Biochemist: Which surface of the target does this nanobody cover?

Structural biologist: A mostly helical patch, rich in basic residues, near the C-terminal end of the lipopolysaccharide core heptose(I) kinase RfaP from Anaerohalosphaera lusitana. Every structure and outcome here is a prediction, with no binding measurements behind it.

Biochemist: The target sequence is: MLAEHDLNAPPVVAVGELKLGPFVLENFTFTEAVNHAPDLYEHVQAFAKSSSHLERRSFIEQLGETIGRMHATNISHGDLRPGNVLARKTDDRWQFFFLDNERTRKYMRIPRKLILKNLVQINMLHSDVLSSTDRMRFFKAYLRSNPKLVPERKLIARKSAQRTAERLNKKKHK

The starting nanobody, numbered sequentially rather than by an antibody scheme, is: QVQLQESGGGLVQAGGSLRLSCAASGNTLGGDNNGWYRQAPGKEREFVAAIFTSGGKIYADSVKGRFTISRDNAKNTVYLQMNSLKPEDTAVYYCASISTEYWGQGTQVTVSS

Predicted starting complex, target first:
């Protein structure tokens, strides 16, 4: 019965929402409760300028674990782009807060299409900011927390990378 | 470096029980999330159950209530207790450390009607 805290949570925590309680899952709302925490764009840019590889790795792995847990509980974020994810470090653990939840939904079984959509959305950071190693670390941590997808890891990784590259290329041509 | 060895498979009548074991060598199982997967002839490998380092457990819908995953860190072993077995549970069962691509050789479970 001991709740394990490797996933930064009491036993009932909604993925990445310690402060809002886990079972207000149908509508995640992050108002002023986050107190000016920086978004993922800001964090990743700060890590790009820093020499702290340990903290960068920990951040990326904990982000992957958090989103993996979200999907493992069959929750799809309605608009999971880096600007909608805030993060704050507390006691050597990263806490993630998800904004703009009007279309966030819990399913009986999350469709693979929505999993892929969220993975592409969160991965919309330029390659000169995140390395391929960073992206690999994210996905490994994601699968640690979403073990149902392990048999599909090669397919999901390939589709996610291809769609991310296509979307980044479209932005470049605009 | 991690070697995984499944055991405990066999032939069982529908409604029966089996307990699968997955012993690891070279590294500890408690440092990673662990899982059981299965593959029936002509089908893709599918998820069965996982146990997290936290001790939390998740199951595929098709086995929930019938199968129980557990881990004994002192023995470096993960178990799958399978009760109320059905013919559709017939498959080769694999254990895995979730973060790796390493699988055991698998153990055959055959459930006769």
């Amino acid at each position: 019965m001991l709740a394990e805290h490797d996933l930064n949570a009491p036993p009932v925590v909604a993925v990445g929402e310690l402060k809002l309680g886990p079972f207000v899952l149908e509508n995640f709302t992050f108002t002023e409760a986050v107190n000016h925490a920086p978004d993922l764009y800001e964090h990743v840019q700060a890590f790009a300028k820093s020499s702290s590889h340990l903290e960068r790795r920990s951040f990326i792995e904990q982000l992957g674990e958090t989103i993996g847990r979200m999907h493992a509980t069959n929750i799809s974020h309605g608009d999971l782009r880096p600007g909608n994810v805030l993060a704050r470090k507390t006691d050597d653990r990263w806490q993630f807060f998800f904004l703009d939840n009007e279309r966030t939904r819990k399913y009986m079984r999350i469709p693979r299409k929505l999993i892929l959509k969220n993975l592409v959305q969160i991965n919309m950071l330029h390659s000169d900011v995140l390395s391929s190693t960073d992206r690999m670390r994210f996905f490994k941590a994601y699968l640690r927390s979403n073990p149902k997808l392990v048999p599909e890891r090669k397919l999901i990784a390939r589709k996610s990378a291809q769609r991310t590259a296509e979307r980044l290329n479209k932005k470049k041509h605009k | 470096q991690v070697q995984l060895q499944e055991s405990g498979g066999g032939l069982v009548q529908a409604g029966g029980s089996l307990r699968l074991s997955c012993a690891a060598s070279g590294n500890t199982l408690g440092g990673d999330n662990n899982g059981w997967y299965r593959q029936a002839p002509g089908k893709e490998r599918e998820f069965v159950a996982a146990i997290f380092t936290s001790g939390g457990k998740i199951y595929a819908d098709s086995v929930k209530g019938r199968f129980t995953i557990s881990r004994d860190n002192a023995k470096n072993t993960v178990y799958l207790q399978m009760n109320s077995l059905k013919p559709e549970d017939t498959a080769v069962y694999y254990c895995a450390s979730i973060s790796t691509e390493y699988w055991g050789q698998g153990t055959q479970v055959t459930v006769s009607s």

The first trial is T53→V/Y59→F, in the binder's CDR2. What happens?

Structural biologist: Computed binding stays about level. Position 53 makes no steady target contact, and 59 only grazes the target's K148 with either ring, so the lost hydroxyls seem to contribute little.

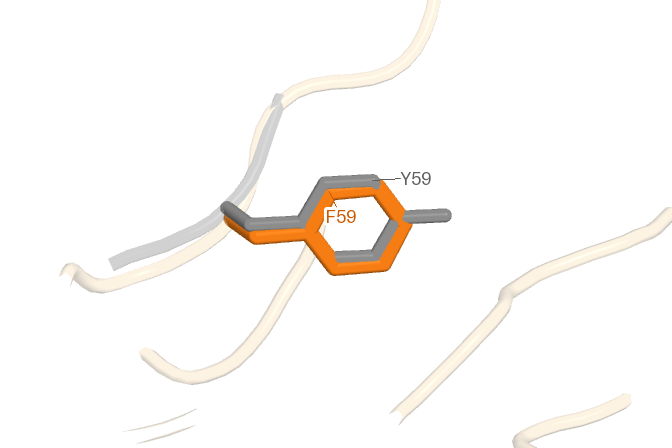
Y59→F, with the old side chain gray and the new one orange; target residues, blue in these close-ups, are too distant to appear here. These views use one predicted model apiece and draw its polar contacts as dashes; the text counts only contacts that most of the models share.

Biochemist: What about S99→D, in CDR3?

Structural biologist: It scores about the same as the start. Aspartate keeps serine's packing on the target's R144 and adds a salt bridge to it. The cost of stripping water from the charges may offset that attraction.

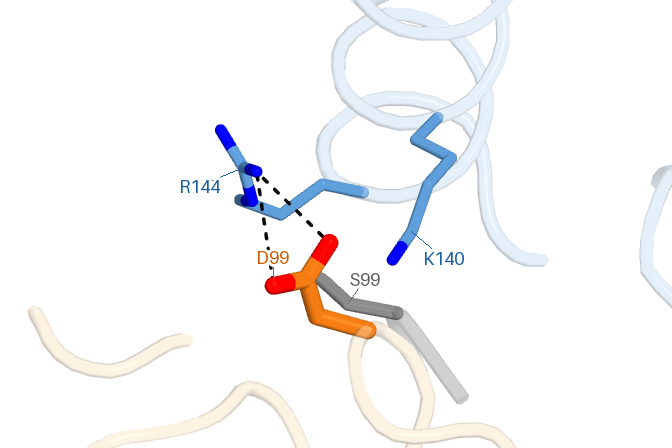
S99→D with target residues K140 and R144.

Biochemist: And N33→T, in CDR1?

Structural biologist: A large predicted gain, making this the best design so far. Threonine keeps asparagine's hydrogen bond to the target's R144 backbone and adds packing against R144 and P147. Its methyl group plausibly suits those nonpolar surfaces. The binder's I98 also moves from P147 onto the target's L143 and V150.

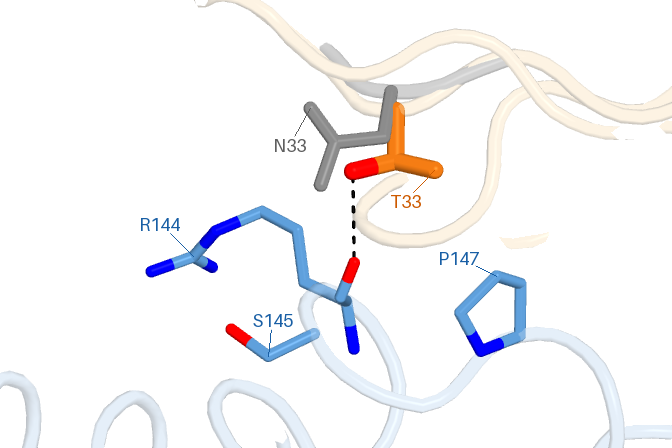
N33→T with target residues R144, S145 and P147.

Biochemist: With T33 carried forward, how does F52→L in CDR2 fare?

Structural biologist: There is no clear predicted change. Phenylalanine rests on the target's S145 and P147, while leucine only brushes R144 and P147. The ring's packing appears dispensable.

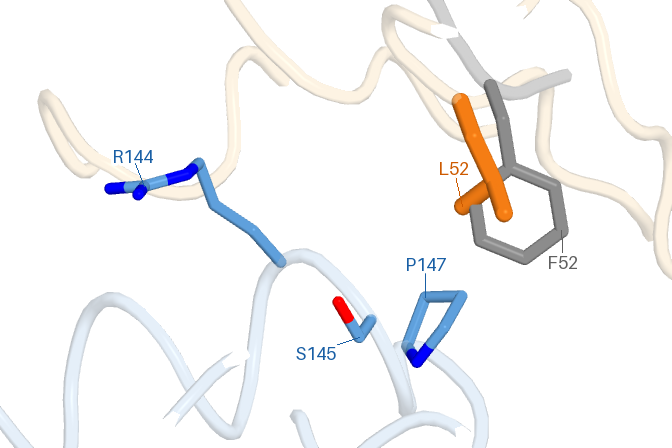
F52→L with target residues R144, S145 and P147.

Biochemist: What does F52→P/S99→K do?

Structural biologist: Computed binding goes down. Proline gives up the ring's packing and only skims the target's R144. Lysine packs on R144, which serine now hardly reaches, but brings positive charges together. Repulsion or proline's backbone constraint could be responsible.

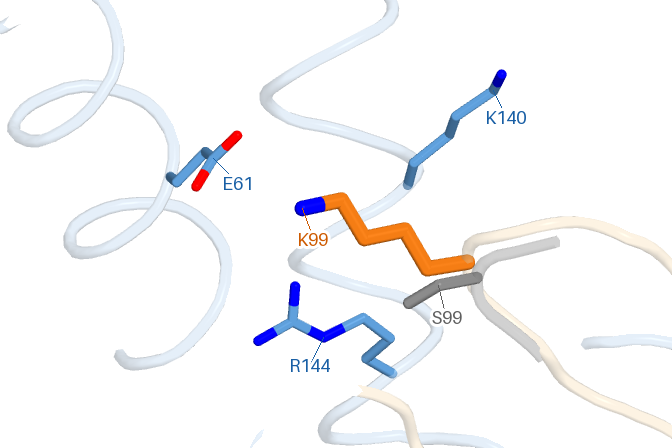
S99→K with target residues E61, K140 and R144.

Biochemist: And F52→I?

Structural biologist: It comes out level with the T33 design. Isoleucine loses the packing on the target's S145 and P147 and just grazes R144, again suggesting that a smaller hydrophobic residue is tolerated.

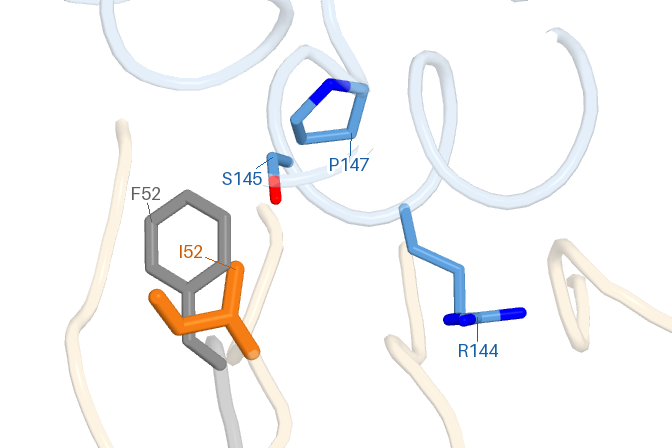
F52→I with target residues R144, S145 and P147.

Biochemist: How about S99→A?

Structural biologist: The prediction hardly moves. Serine only brushes the target's K140 and R144, so its hydroxyl probably offers little. Alanine packs on R144 and the binder's I98 regains P147, without evident benefit.

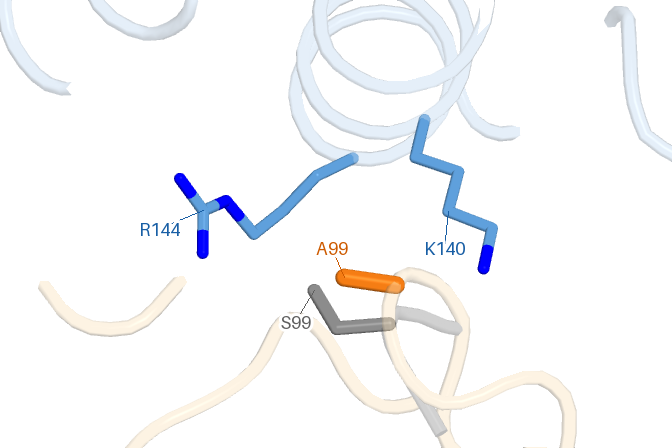
S99→A with target residues K140 and R144.

Biochemist: What if L29→V, in CDR1, is combined with F52→I?

Structural biologist: That also ties with the best design so far. Neither residue at 29 holds a target contact, and I52 trades the ring's packing for glancing contact with the target's R69 and R144.

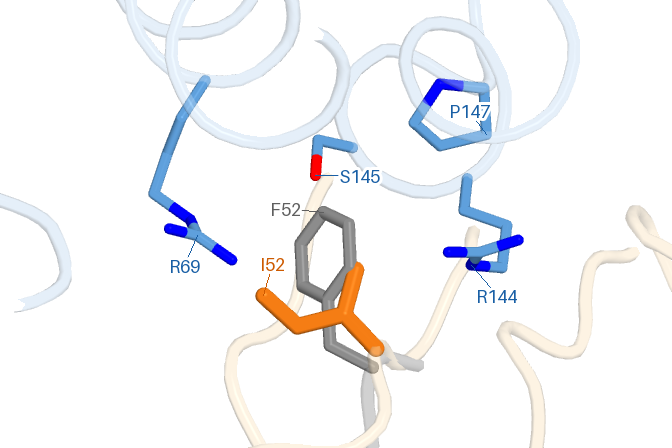
F52→I with target residues R69, R144, S145 and P147.

Biochemist: And T33→Y/S99→Y?

Structural biologist: It scores far below the T33 design. The complex cannot be placed reliably, so the new contacts are unknown. Bulky rings may not fit where threonine sits against the target's R144 and P147 and serine lies near K140, but either mutation could be the cause.

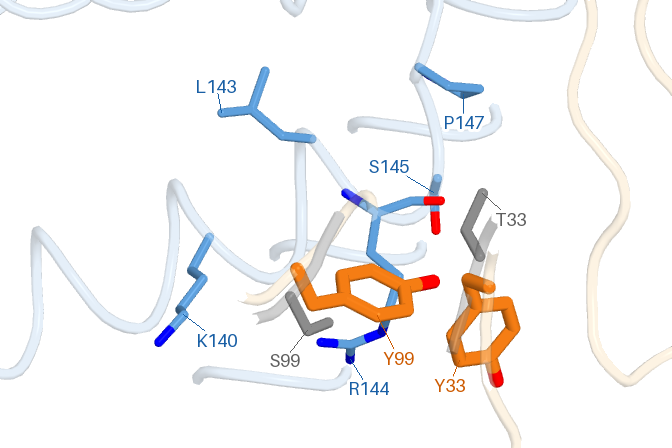
T33→Y/S99→Y laid onto the earlier design's pose, with target residues K140, L143, R144, S145 and P147.

Biochemist: What comes of G31→E/I58→L, in CDR1 and CDR2?

Structural biologist: Computed binding is essentially unchanged. Position 31 stays clear of steady contact, and leucine packs on the target's P147 and K148 as isoleucine does, fitting their similar size and chemistry.

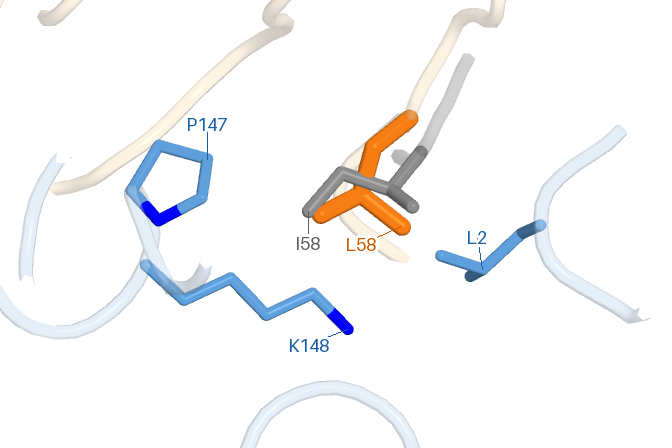
I58→L with target residues L2, P147 and K148.

Biochemist: And A50→V, in CDR2?

Structural biologist: A large predicted loss. Alanine lies against the target's P147, and with valine no dependable binding pose emerges. I infer that there is too little room for the extra methyl groups.

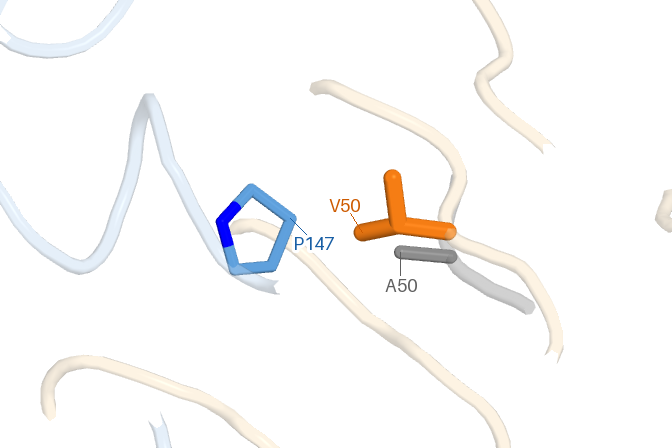
A50→V with target residue P147.

Biochemist: How does F52→Y/S99→N compare?

Structural biologist: It comes out ahead in the prediction and becomes the best design so far. Tyrosine keeps the ring's packing on the target's S145 and P147 and adds a hydrogen bond to the S145 backbone. Where serine made only passing contact, N99 packs on and hydrogen-bonds to R144, and its backbone bonds to K140. Both look useful, but their contributions can't be separated.

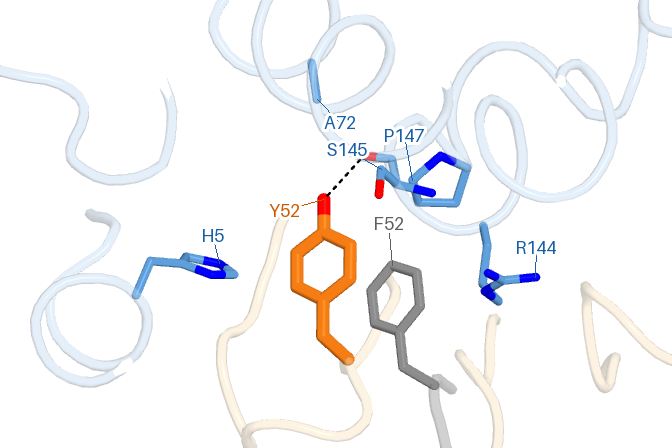
F52→Y with target residues H5, A72, R144, S145 and P147.

Biochemist: Starting from T33, Y52 and N99, what about Y52→F/I98→F?

Structural biologist: Computed binding goes down sharply. F52 still packs but loses the hydrogen bond to the target's S145. In CDR3, F98 adds R144 and P147 to isoleucine's contacts with L143 and V150. However, the pose shifts: the binder's N99 loses its hydrogen bonds, and I58 moves from the target's A72 to P147. The larger residue at 98 may displace its neighbors, though the missing hydroxyl could matter too.

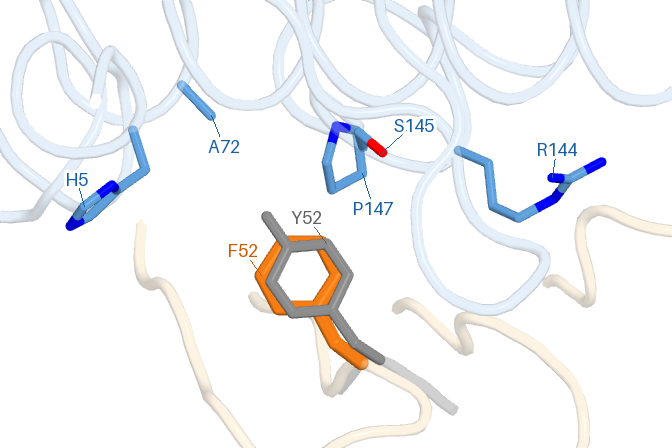
Y52→F with target residues H5, A72, R144, S145 and P147.

Biochemist: And D32→S/G55→T, in CDR1 and CDR2?

Structural biologist: It scores below the best design so far. Aspartate's light touch on the target's R144 disappears, as does the binder's N99 backbone bond to K140. Position 55 has no steady contact either way. Losing a negative charge near arginine, or glycine's flexibility, might explain it.

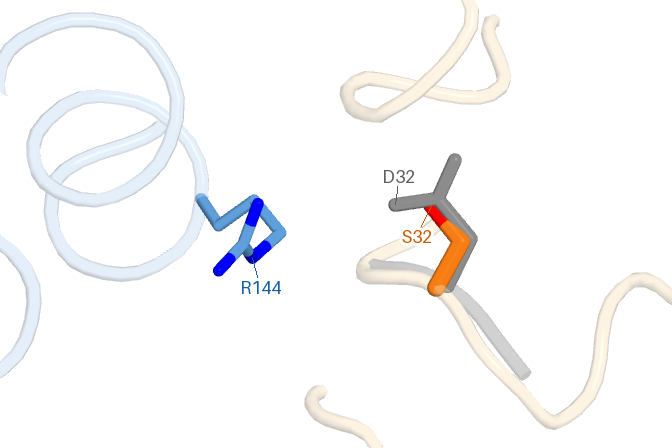
D32→S with target residue R144.

Biochemist: What about D32→Q/G56→N, in the same loops?

Structural biologist: This comes out behind in the prediction. Glutamine loses aspartate's slight contact with the target's R144, while N56 newly brushes E26 and R69. The binder's I98 picks up P147, but N99 loses its hydrogen bonds to K140 and R144. Both this trial and the previous one replace D32 and a glycine, so the cause remains open.

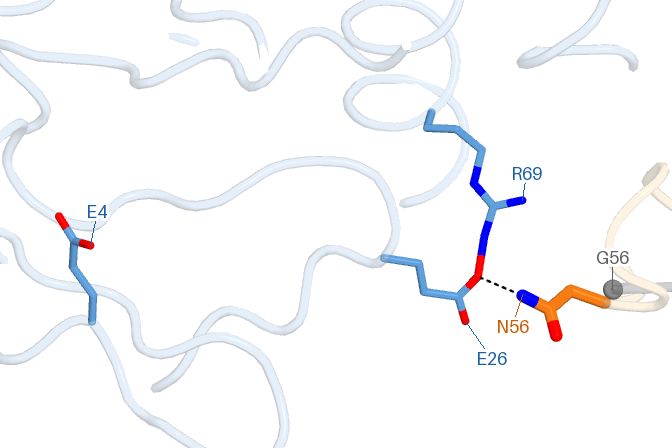
G56→N with target residues E4, E26 and R69.

Biochemist: And Y52→W/I58→F?

Structural biologist: The predicted loss is large. Tryptophan packs on the target's R69, abandoning tyrosine's hydrogen bond and packing at S145 and P147. F58 keeps A72 and K148 and adds P147. The binder's I98 gains a backbone bond and E101 a salt bridge to the target's R153, but these don't compensate. The larger rings together may seat CDR2 poorly.

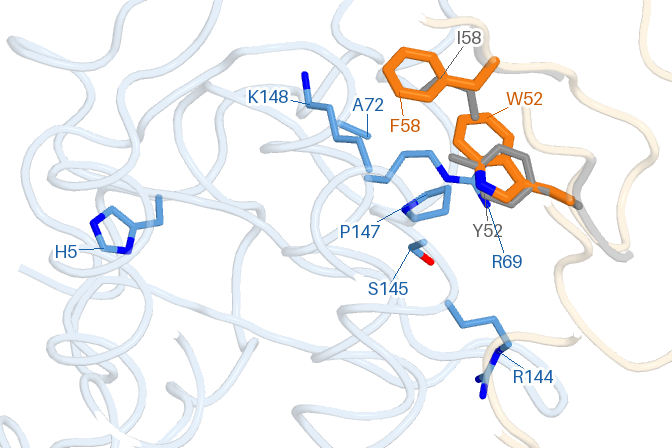
Y52→W/I58→F with target residues H5, R69, A72, R144, S145, P147 and K148.

Biochemist: What happens with A50→Y/Y59→W?

Structural biologist: It scores far below the best design so far, and its placement is too uncertain to read contacts. Alanine's packing on the target's P147 may leave no room for tyrosine, consistent with the valine result. Y59 only grazes K148, although tryptophan there could contribute.

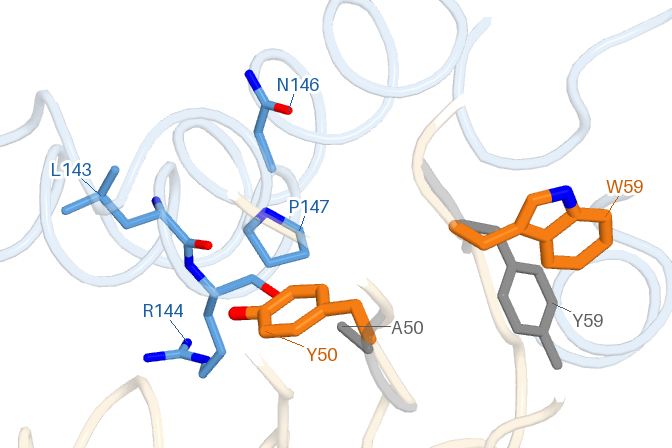
A50→Y/Y59→W laid onto the earlier design's pose, with target residues L143, R144, N146 and P147.

Biochemist: Which design is best overall?

Structural biologist: The one carrying N33→T/F52→Y/S99→N. It scores far above the start, with a confidently predicted interface.

Its sequence is: QVQLQESGGGLVQAGGSLRLSCAASGNTLGGDTNGWYRQAPGKEREFVAAIYTSGGKIYADSVKGRFTISRDNAKNTVYLQMNSLKPEDTAVYYCASINTEYWGQGTQVTVSS

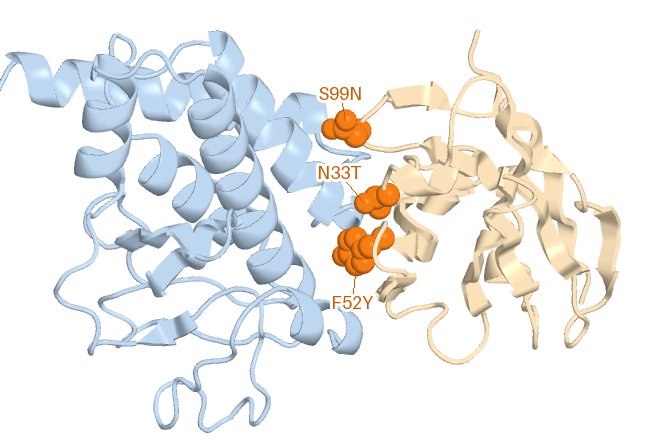
The final complex, with the target pale blue, the binder pale orange and side chains that differ from the start as orange spheres.

Biochemist: So what does this target want from a binder?

Structural biologist: The predictions favor close packing around the target's P147, with hydrogen bonds to the nearby backbone. On the binder, that means threonine at 33, the clearest single gain, and a small alanine at 50. Tyrosine at 52 and asparagine at 99 are favored as a pair, bonding to the target's S145, K140 and R144. Aliphatic side chains suit 58 and 98, with I98 covering the target's L143 and V150.

The binder's framework Y37, F47 and W103 cover the target's P147, K148, V150 and P151, and Y37 bonds to the P147 backbone, though none is varied in these trials.

The predictions argue against enlarging position 50. Less certainly, because the mutations come in pairs, they disfavor aromatic rings at 33, 58, 98 and 99, tryptophan or proline at 52, lysine at 99, and replacing D32 along with a CDR2 glycine. An extra salt bridge or more packing does not by itself ensure a predicted gain.